# A helical minibinder against a PadR family regulator

The target was a PadR family transcriptional regulator from Chishuiella sp., possibly a single domain of it. Its binding site was largely helical, with nonpolar side chains bordered by charged and polar ones.

Target sequence: MIDSQLYKGSLQPILLKLLQDNGKMYGYEMTQKIKLISNNQLEIKEGALYPALHKLEAQGIIEVEAEKIDGRIRKYYKLTEFGEKESVNRLQSIVNTLEQLQQLLQPQNI

The binder had 69 residues and met this site with two helices.

Starting sequence: SEIEEIIDEIFRRLIRELERTIEQAEEAMERLERRPYDDEEERRLLRFLRMMYRFLRVLLFLLMDYRDD

All structures and effects on binding were predicted by computation, not measured. Each design was built on the best one so far, called the parent. Residues belong to the binder unless identified as the target's.

## Contacts along both helices

Judged against the starting design, T21L/A25F was predicted to bind far more weakly. T21 had touched target L98 and L101 and hydrogen-bonded to target Q102, while A25 grazed target L105. The variant could not be placed reliably, so crowding and loss of the threonine hydroxyl are only possible explanations.

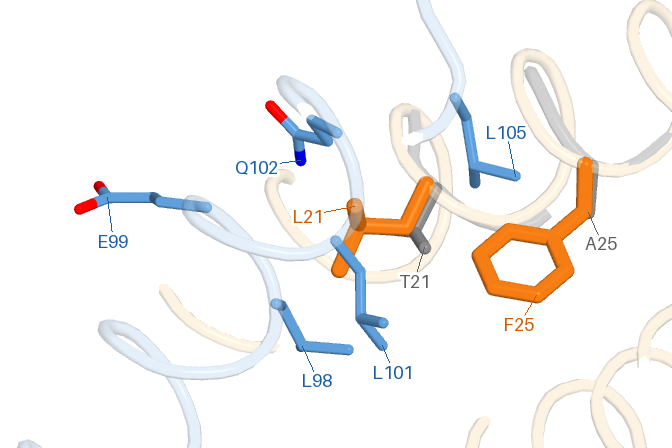
T21L/A25F overlaid on the parent's pose near target L98, L101, Q102 and L105, with old side chains gray, new ones orange and target residues blue. Each close-up shows one of several predicted models, with close polar atoms joined by dashes; a bond that most other predictions lack is treated as absent in the text.

There was reason to expect that I10T/L62D strengthened binding, and this design became the parent. T10 kept target L91 but lost target V88. L62 had rested against target I37, S38 and L42, whereas D62 only brushed target I14 and I37. These reduced contacts do not explain the gain.

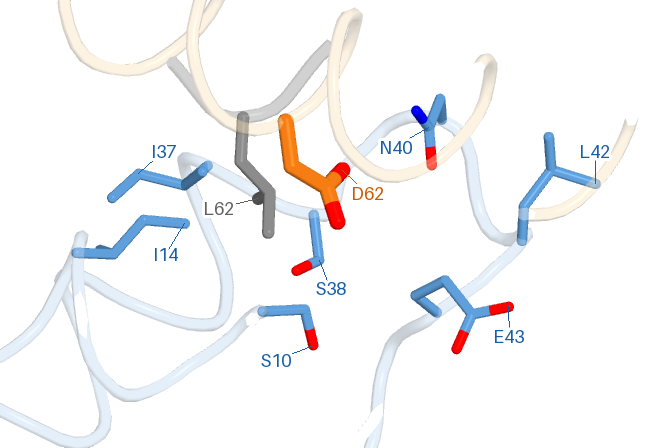
L62D beside target I14, I37, S38 and L42.

With I3N engineered in, the binder was predicted to be a looser partner. I3 had leaned on target E84, but N3 scarcely reached target K85. Even glutamate has a nonpolar stem, which probably suited isoleucine better than a polar amide.

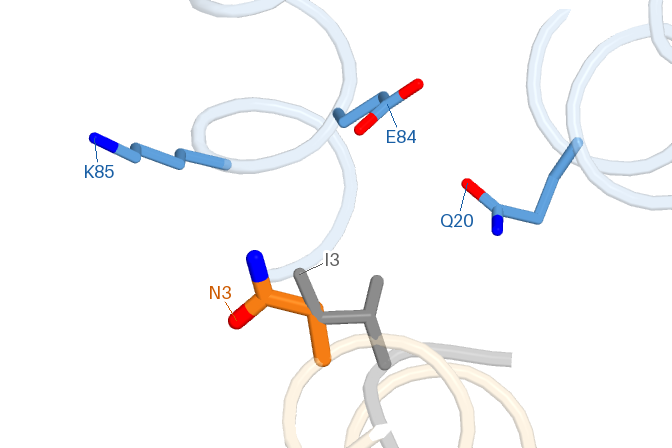
I3N beside target Q20, E84 and K85.

The predicted effect of F11E/A25I/L49A/L56F was much weaker binding, with no dependable bound arrangement. In the parent, F11 lay against target K17 and L49 against target I110, while A25 and L56 made only glancing contact. Lost nonpolar surface or added bulk could have been responsible.

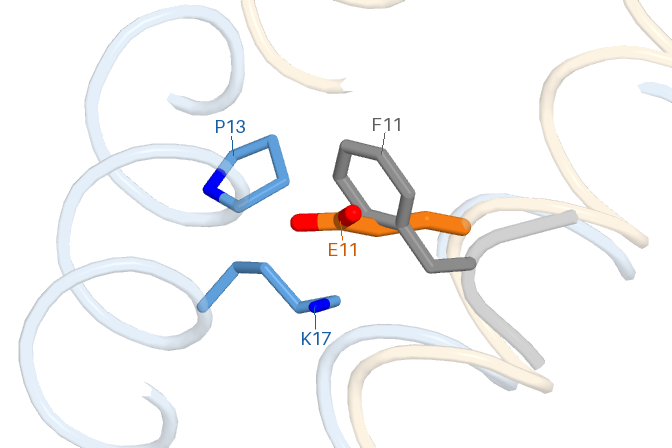
F11E overlaid on the parent's pose near target P13 and K17.

As a result of R13L/T21A/A25D/L59M, computed affinity fell sharply, and the binder's position became uncertain. The replacements removed the charge that paired R13 with target E99 and the hydroxyl that linked T21 to target Q102. They also put an acid near target L105 and altered the side chain against target S10, so no single cause could be assigned.

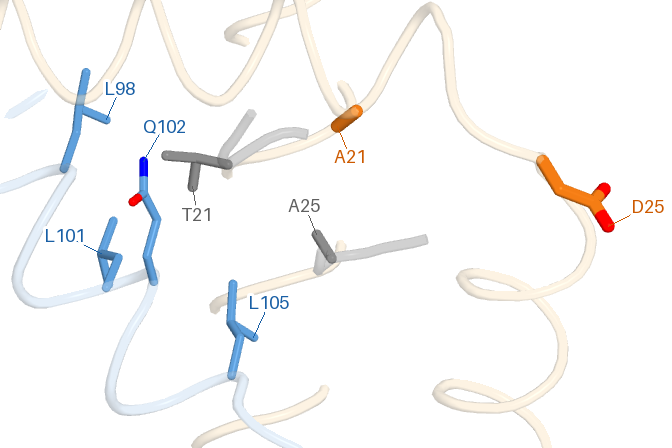
T21A/A25D overlaid on the parent's pose near target L98, L101, Q102 and L105.

The I6L/F11L/R31G/F48T variant was expected to bind far less avidly than the parent, and gave no trustworthy complex. I6, F11 and F48 had contacted target V88, K17 and I2, respectively, and R31 had hydrogen-bonded to the backbone of target L105. Glycine cannot supply that side-chain bond and tends to destabilize helices, which may have contributed.

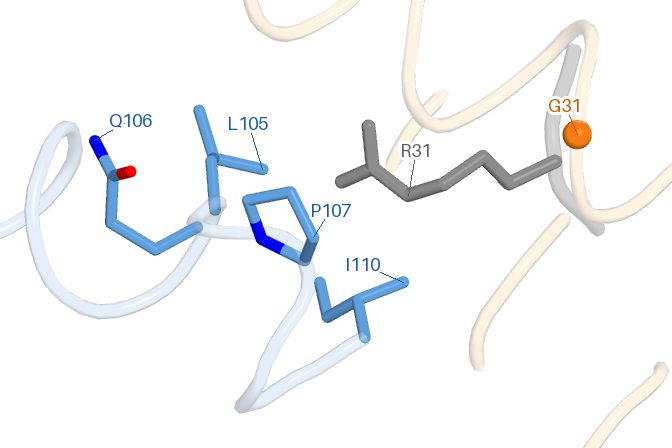
R31G overlaid on the parent's pose near target L105, P107 and I110.

Compared with the parent, E17A/T21S conferred diminished predicted binding. A17 escaped the like charge of target E99 but kept only a backbone hydrogen bond to target Q102. S21 still bonded to that glutamine and added a bond to the backbone of target L98, yet lost threonine's packing against target L98 and L101. That loss may have mattered, as may the disappearance of the salt bridge from R13 to target E99.

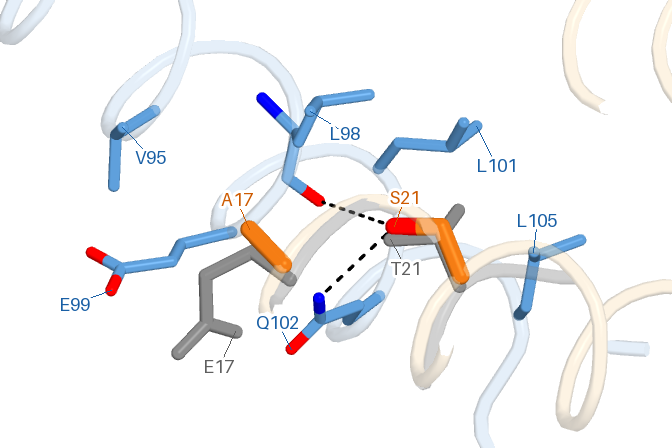
E17A/T21S beside target L98, E99, L101 and Q102.

L59M was expected to make binding neither stronger nor weaker, and was not kept. Methionine, nonpolar and similar in size to leucine, met target S10 just as leucine had, while D62 picked up target I44. This replacement was therefore unlikely to explain the earlier setback that included it.

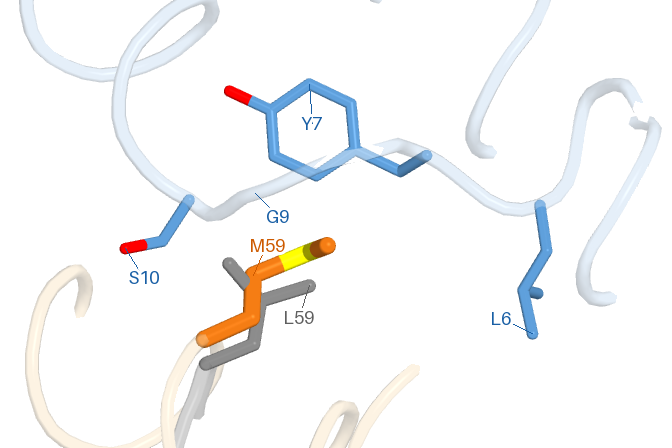
L59M beside target L6, Y7, G9 and S10.

## Around target K17 and I37

Given D8L/F11I/F55R/D65E, the binder became a much looser partner in the prediction. L8 gave up the salt bridge to target K17, and R55 found no lasting partner where the phenyl ring had met target L6 and Y7. I11 touched target K17 and L91, and E65 stayed on target I37. The missing charge pair and rings were all plausible causes.

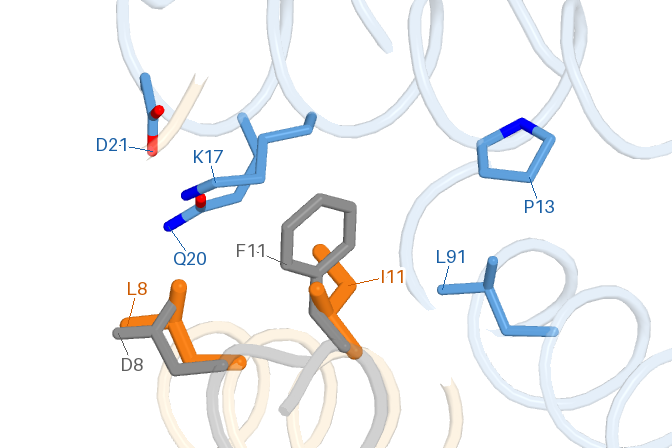
D8L/F11I beside target P13, K17, Q20 and L91.

The modelled effect of I3V/I7F/R13K/Y66F was stronger binding, and all four replacements were carried forward. F7 retained target Q20 and V88 and spread onto target L16, K17, S87 and L91. F66 lost tyrosine's hydrogen bond to target D21 but settled among target I14, L18, I34 and I37. V3 stayed on target E84, and K13 on target V95, here without the salt bridge. A better fit of rings to nonpolar surface is a reasonable inference, although neither was tested alone.

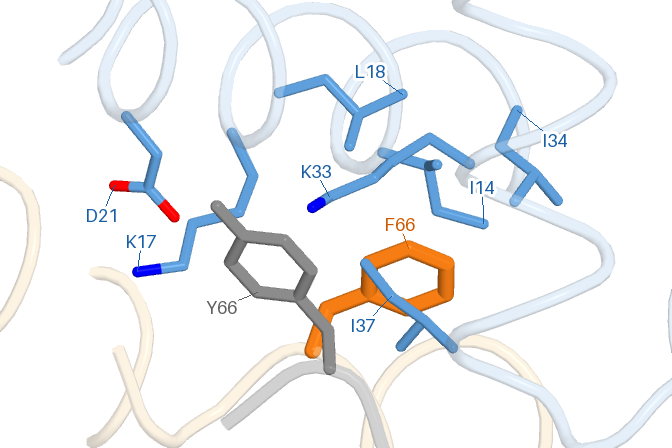
Y66F beside target I14, L18, D21, I34 and I37.

Following F11L/D65E, predicted affinity decreased. F11 had by now spanned target P13, K17 and L91, and the smaller leucine missed the proline. E65 kept target S38 but lost target I37, and L63 left target I14. Either replacement could have thinned the packing enough to matter.

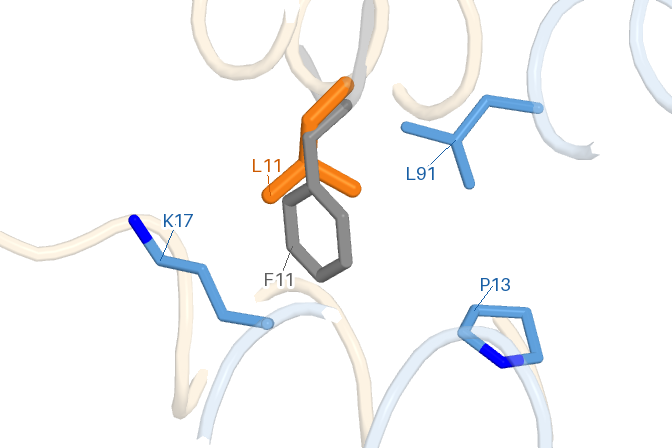
F11L beside target P13, K17 and L91.

The F7R/Q24N variant was predicted to bind much less avidly than the parent. R7 formed a salt bridge and a backbone hydrogen bond with target E84 but abandoned target L16, K17, S87 and L91, while D8 lost its bridge to target K17. The shorter N24 no longer reached target Q102 or Q106. The new polar contacts apparently could not repay these losses.

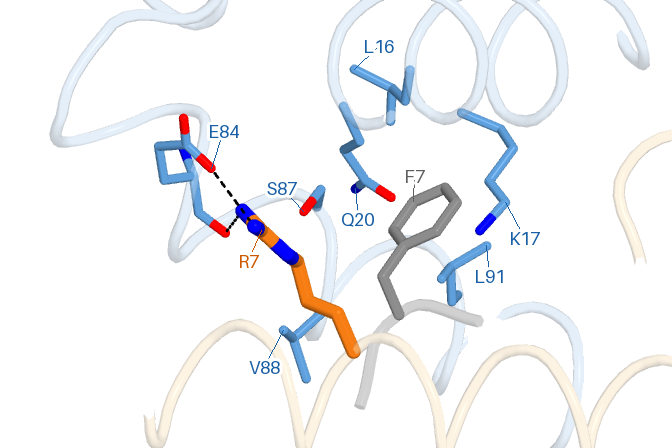
F7R beside target L16, Q20, E84, V88 and L91.

Judged against the parent, F11D conferred greatly diminished binding in the prediction. D11 formed a salt bridge with target K17, but D8 lost its own, and the ring's contacts with target P13 and L91 vanished. This single replacement suggested that nonpolar coverage was worth more here than an acid facing the lysine.

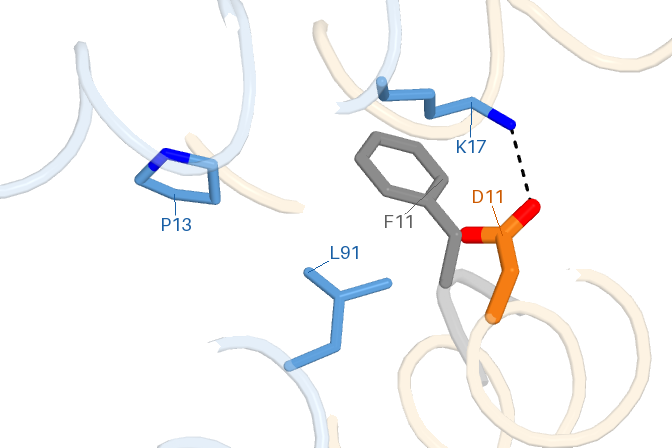
F11D beside target P13, K17 and L91.

There was reason to expect that F55I/F66E made binding far weaker. E66 made no persistent contact, consistent with a charge being poorly suited to the greasy patch F66 had occupied. The binder also shifted: position 55 moved from target L6 and G9 to target I14 and L42, and M52 left target L101 and L105.

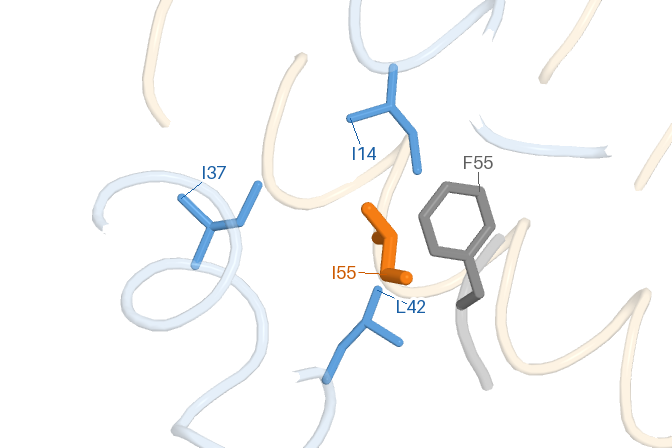
F55I near target I14, I37 and L42, with the parent overlaid on the new pose.

## The target's C-terminal helix and the interface edges

With E17T/L18I introduced, the binder was predicted to be an essentially unchanged partner, so the parent stayed. T17 traded a side-chain hydrogen bond to target Q102 for contact with target V95, and removed the like charge near target E99. I18 only skimmed target L98, where leucine had packed. Gains and losses may have cancelled.

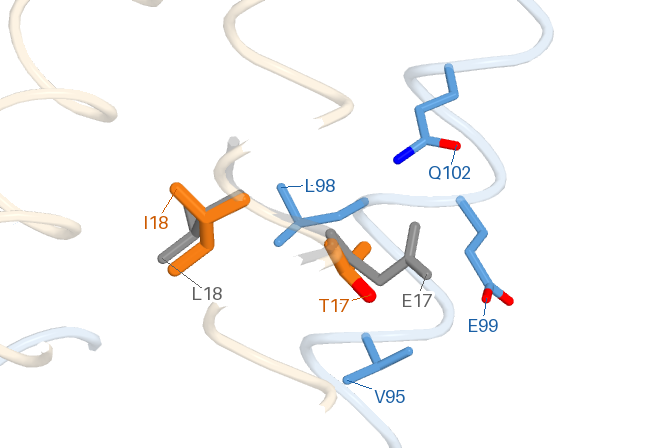
E17T/L18I beside target V95, L98, E99 and Q102.

The expected effect of A25K/R31Q was far weaker binding, and no reliable placement emerged. R31 had hydrogen-bonded to the backbones of target L105 and I110, which the shorter glutamine might not reach. Lysine added bulk and charge near target L105. Every design that enlarged A25 or replaced R31 had fared very poorly, though always with other replacements present.

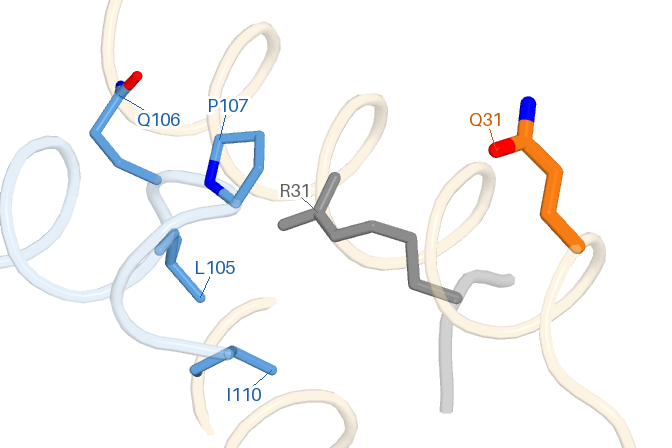
R31Q overlaid on the parent's pose near target L105, P107 and I110.

As a result of D68P, computed affinity increased, and this design became the parent. D68, in the loop after the second helix, had lacked a stable contact, whereas P68 rested against target K17. Elsewhere, L45, F55 and F61 gained target I110, Y7 and L42, respectively, while F66 lost target L18. Proline may have helped through its own packing or by stiffening the tail.

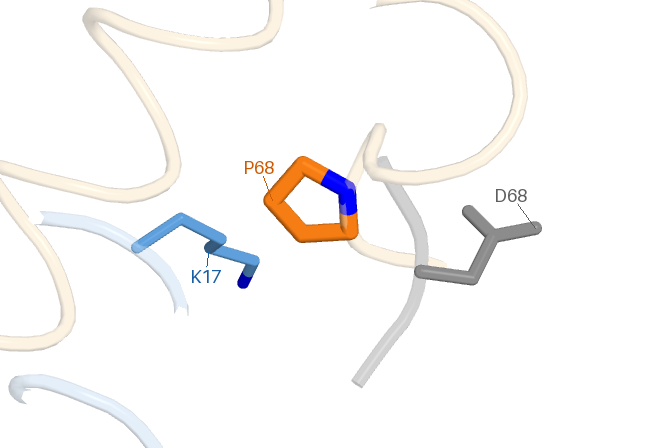
D68P beside target K17.

The E17A/Q24M/F61S/D65P variant was expected to bind about as well as the parent, and was not adopted. A17 shed both a hydrogen bond to target Q102 and the like charge near target E99, and M24 added contact with target Q106. S61 let go of target Q41 and L42, while P65 stayed on target I37 and S38. These positions may be tolerant, or their effects may have offset one another.

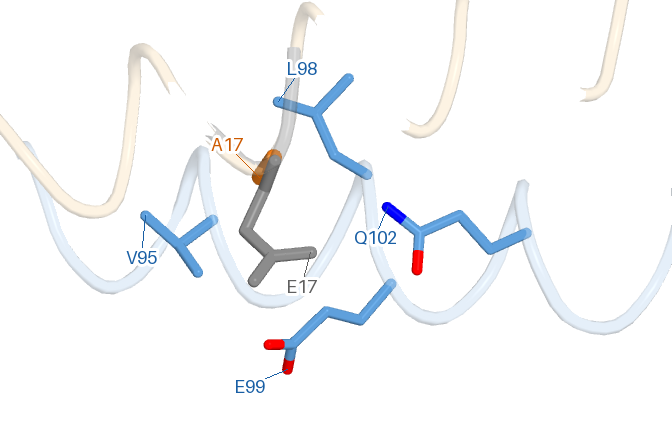
E17A beside target V95, L98, E99 and Q102.

## The whole interface

The best design carried I3V/I7F/I10T/R13K/L62D/Y66F/D68P. It was predicted to bind far better than the start, with a confidently modelled interface.

Final sequence: SEVEEIFDETFRKLIRELERTIEQAEEAMERLERRPYDDEEERRLLRFLRMMYRFLRVLLFDLMDFRPD

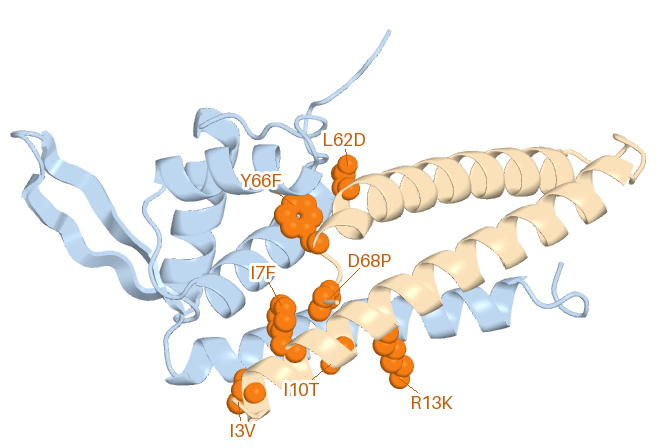
The final complex, with the target pale blue, the binder pale orange and side chains that differ from the start as orange spheres.

The predictions favored broad nonpolar side chains at the main contacts: F7 between target L16 and V88, F11 across target P13, K17 and L91, F55 near target Y7, and F66 among target I14, I34 and I37. Single replacements supported the ring at 11, a nonpolar residue at 3 and proline at 68. Evidence for the other rings came from combined changes.

The favored designs also kept D8 paired with target K17, T21 offering both packing and a hydroxyl near target Q102, a small alanine at 25, and R31 reaching the target's C-terminal backbone. In the final model, D62 hydrogen-bonded to target S10 and the backbone of target Y7. Positions 17 and 59 appeared more forgiving. The predictions argued against designs that put charges in place of these rings, enlarged A25, or gave up T21 or R31.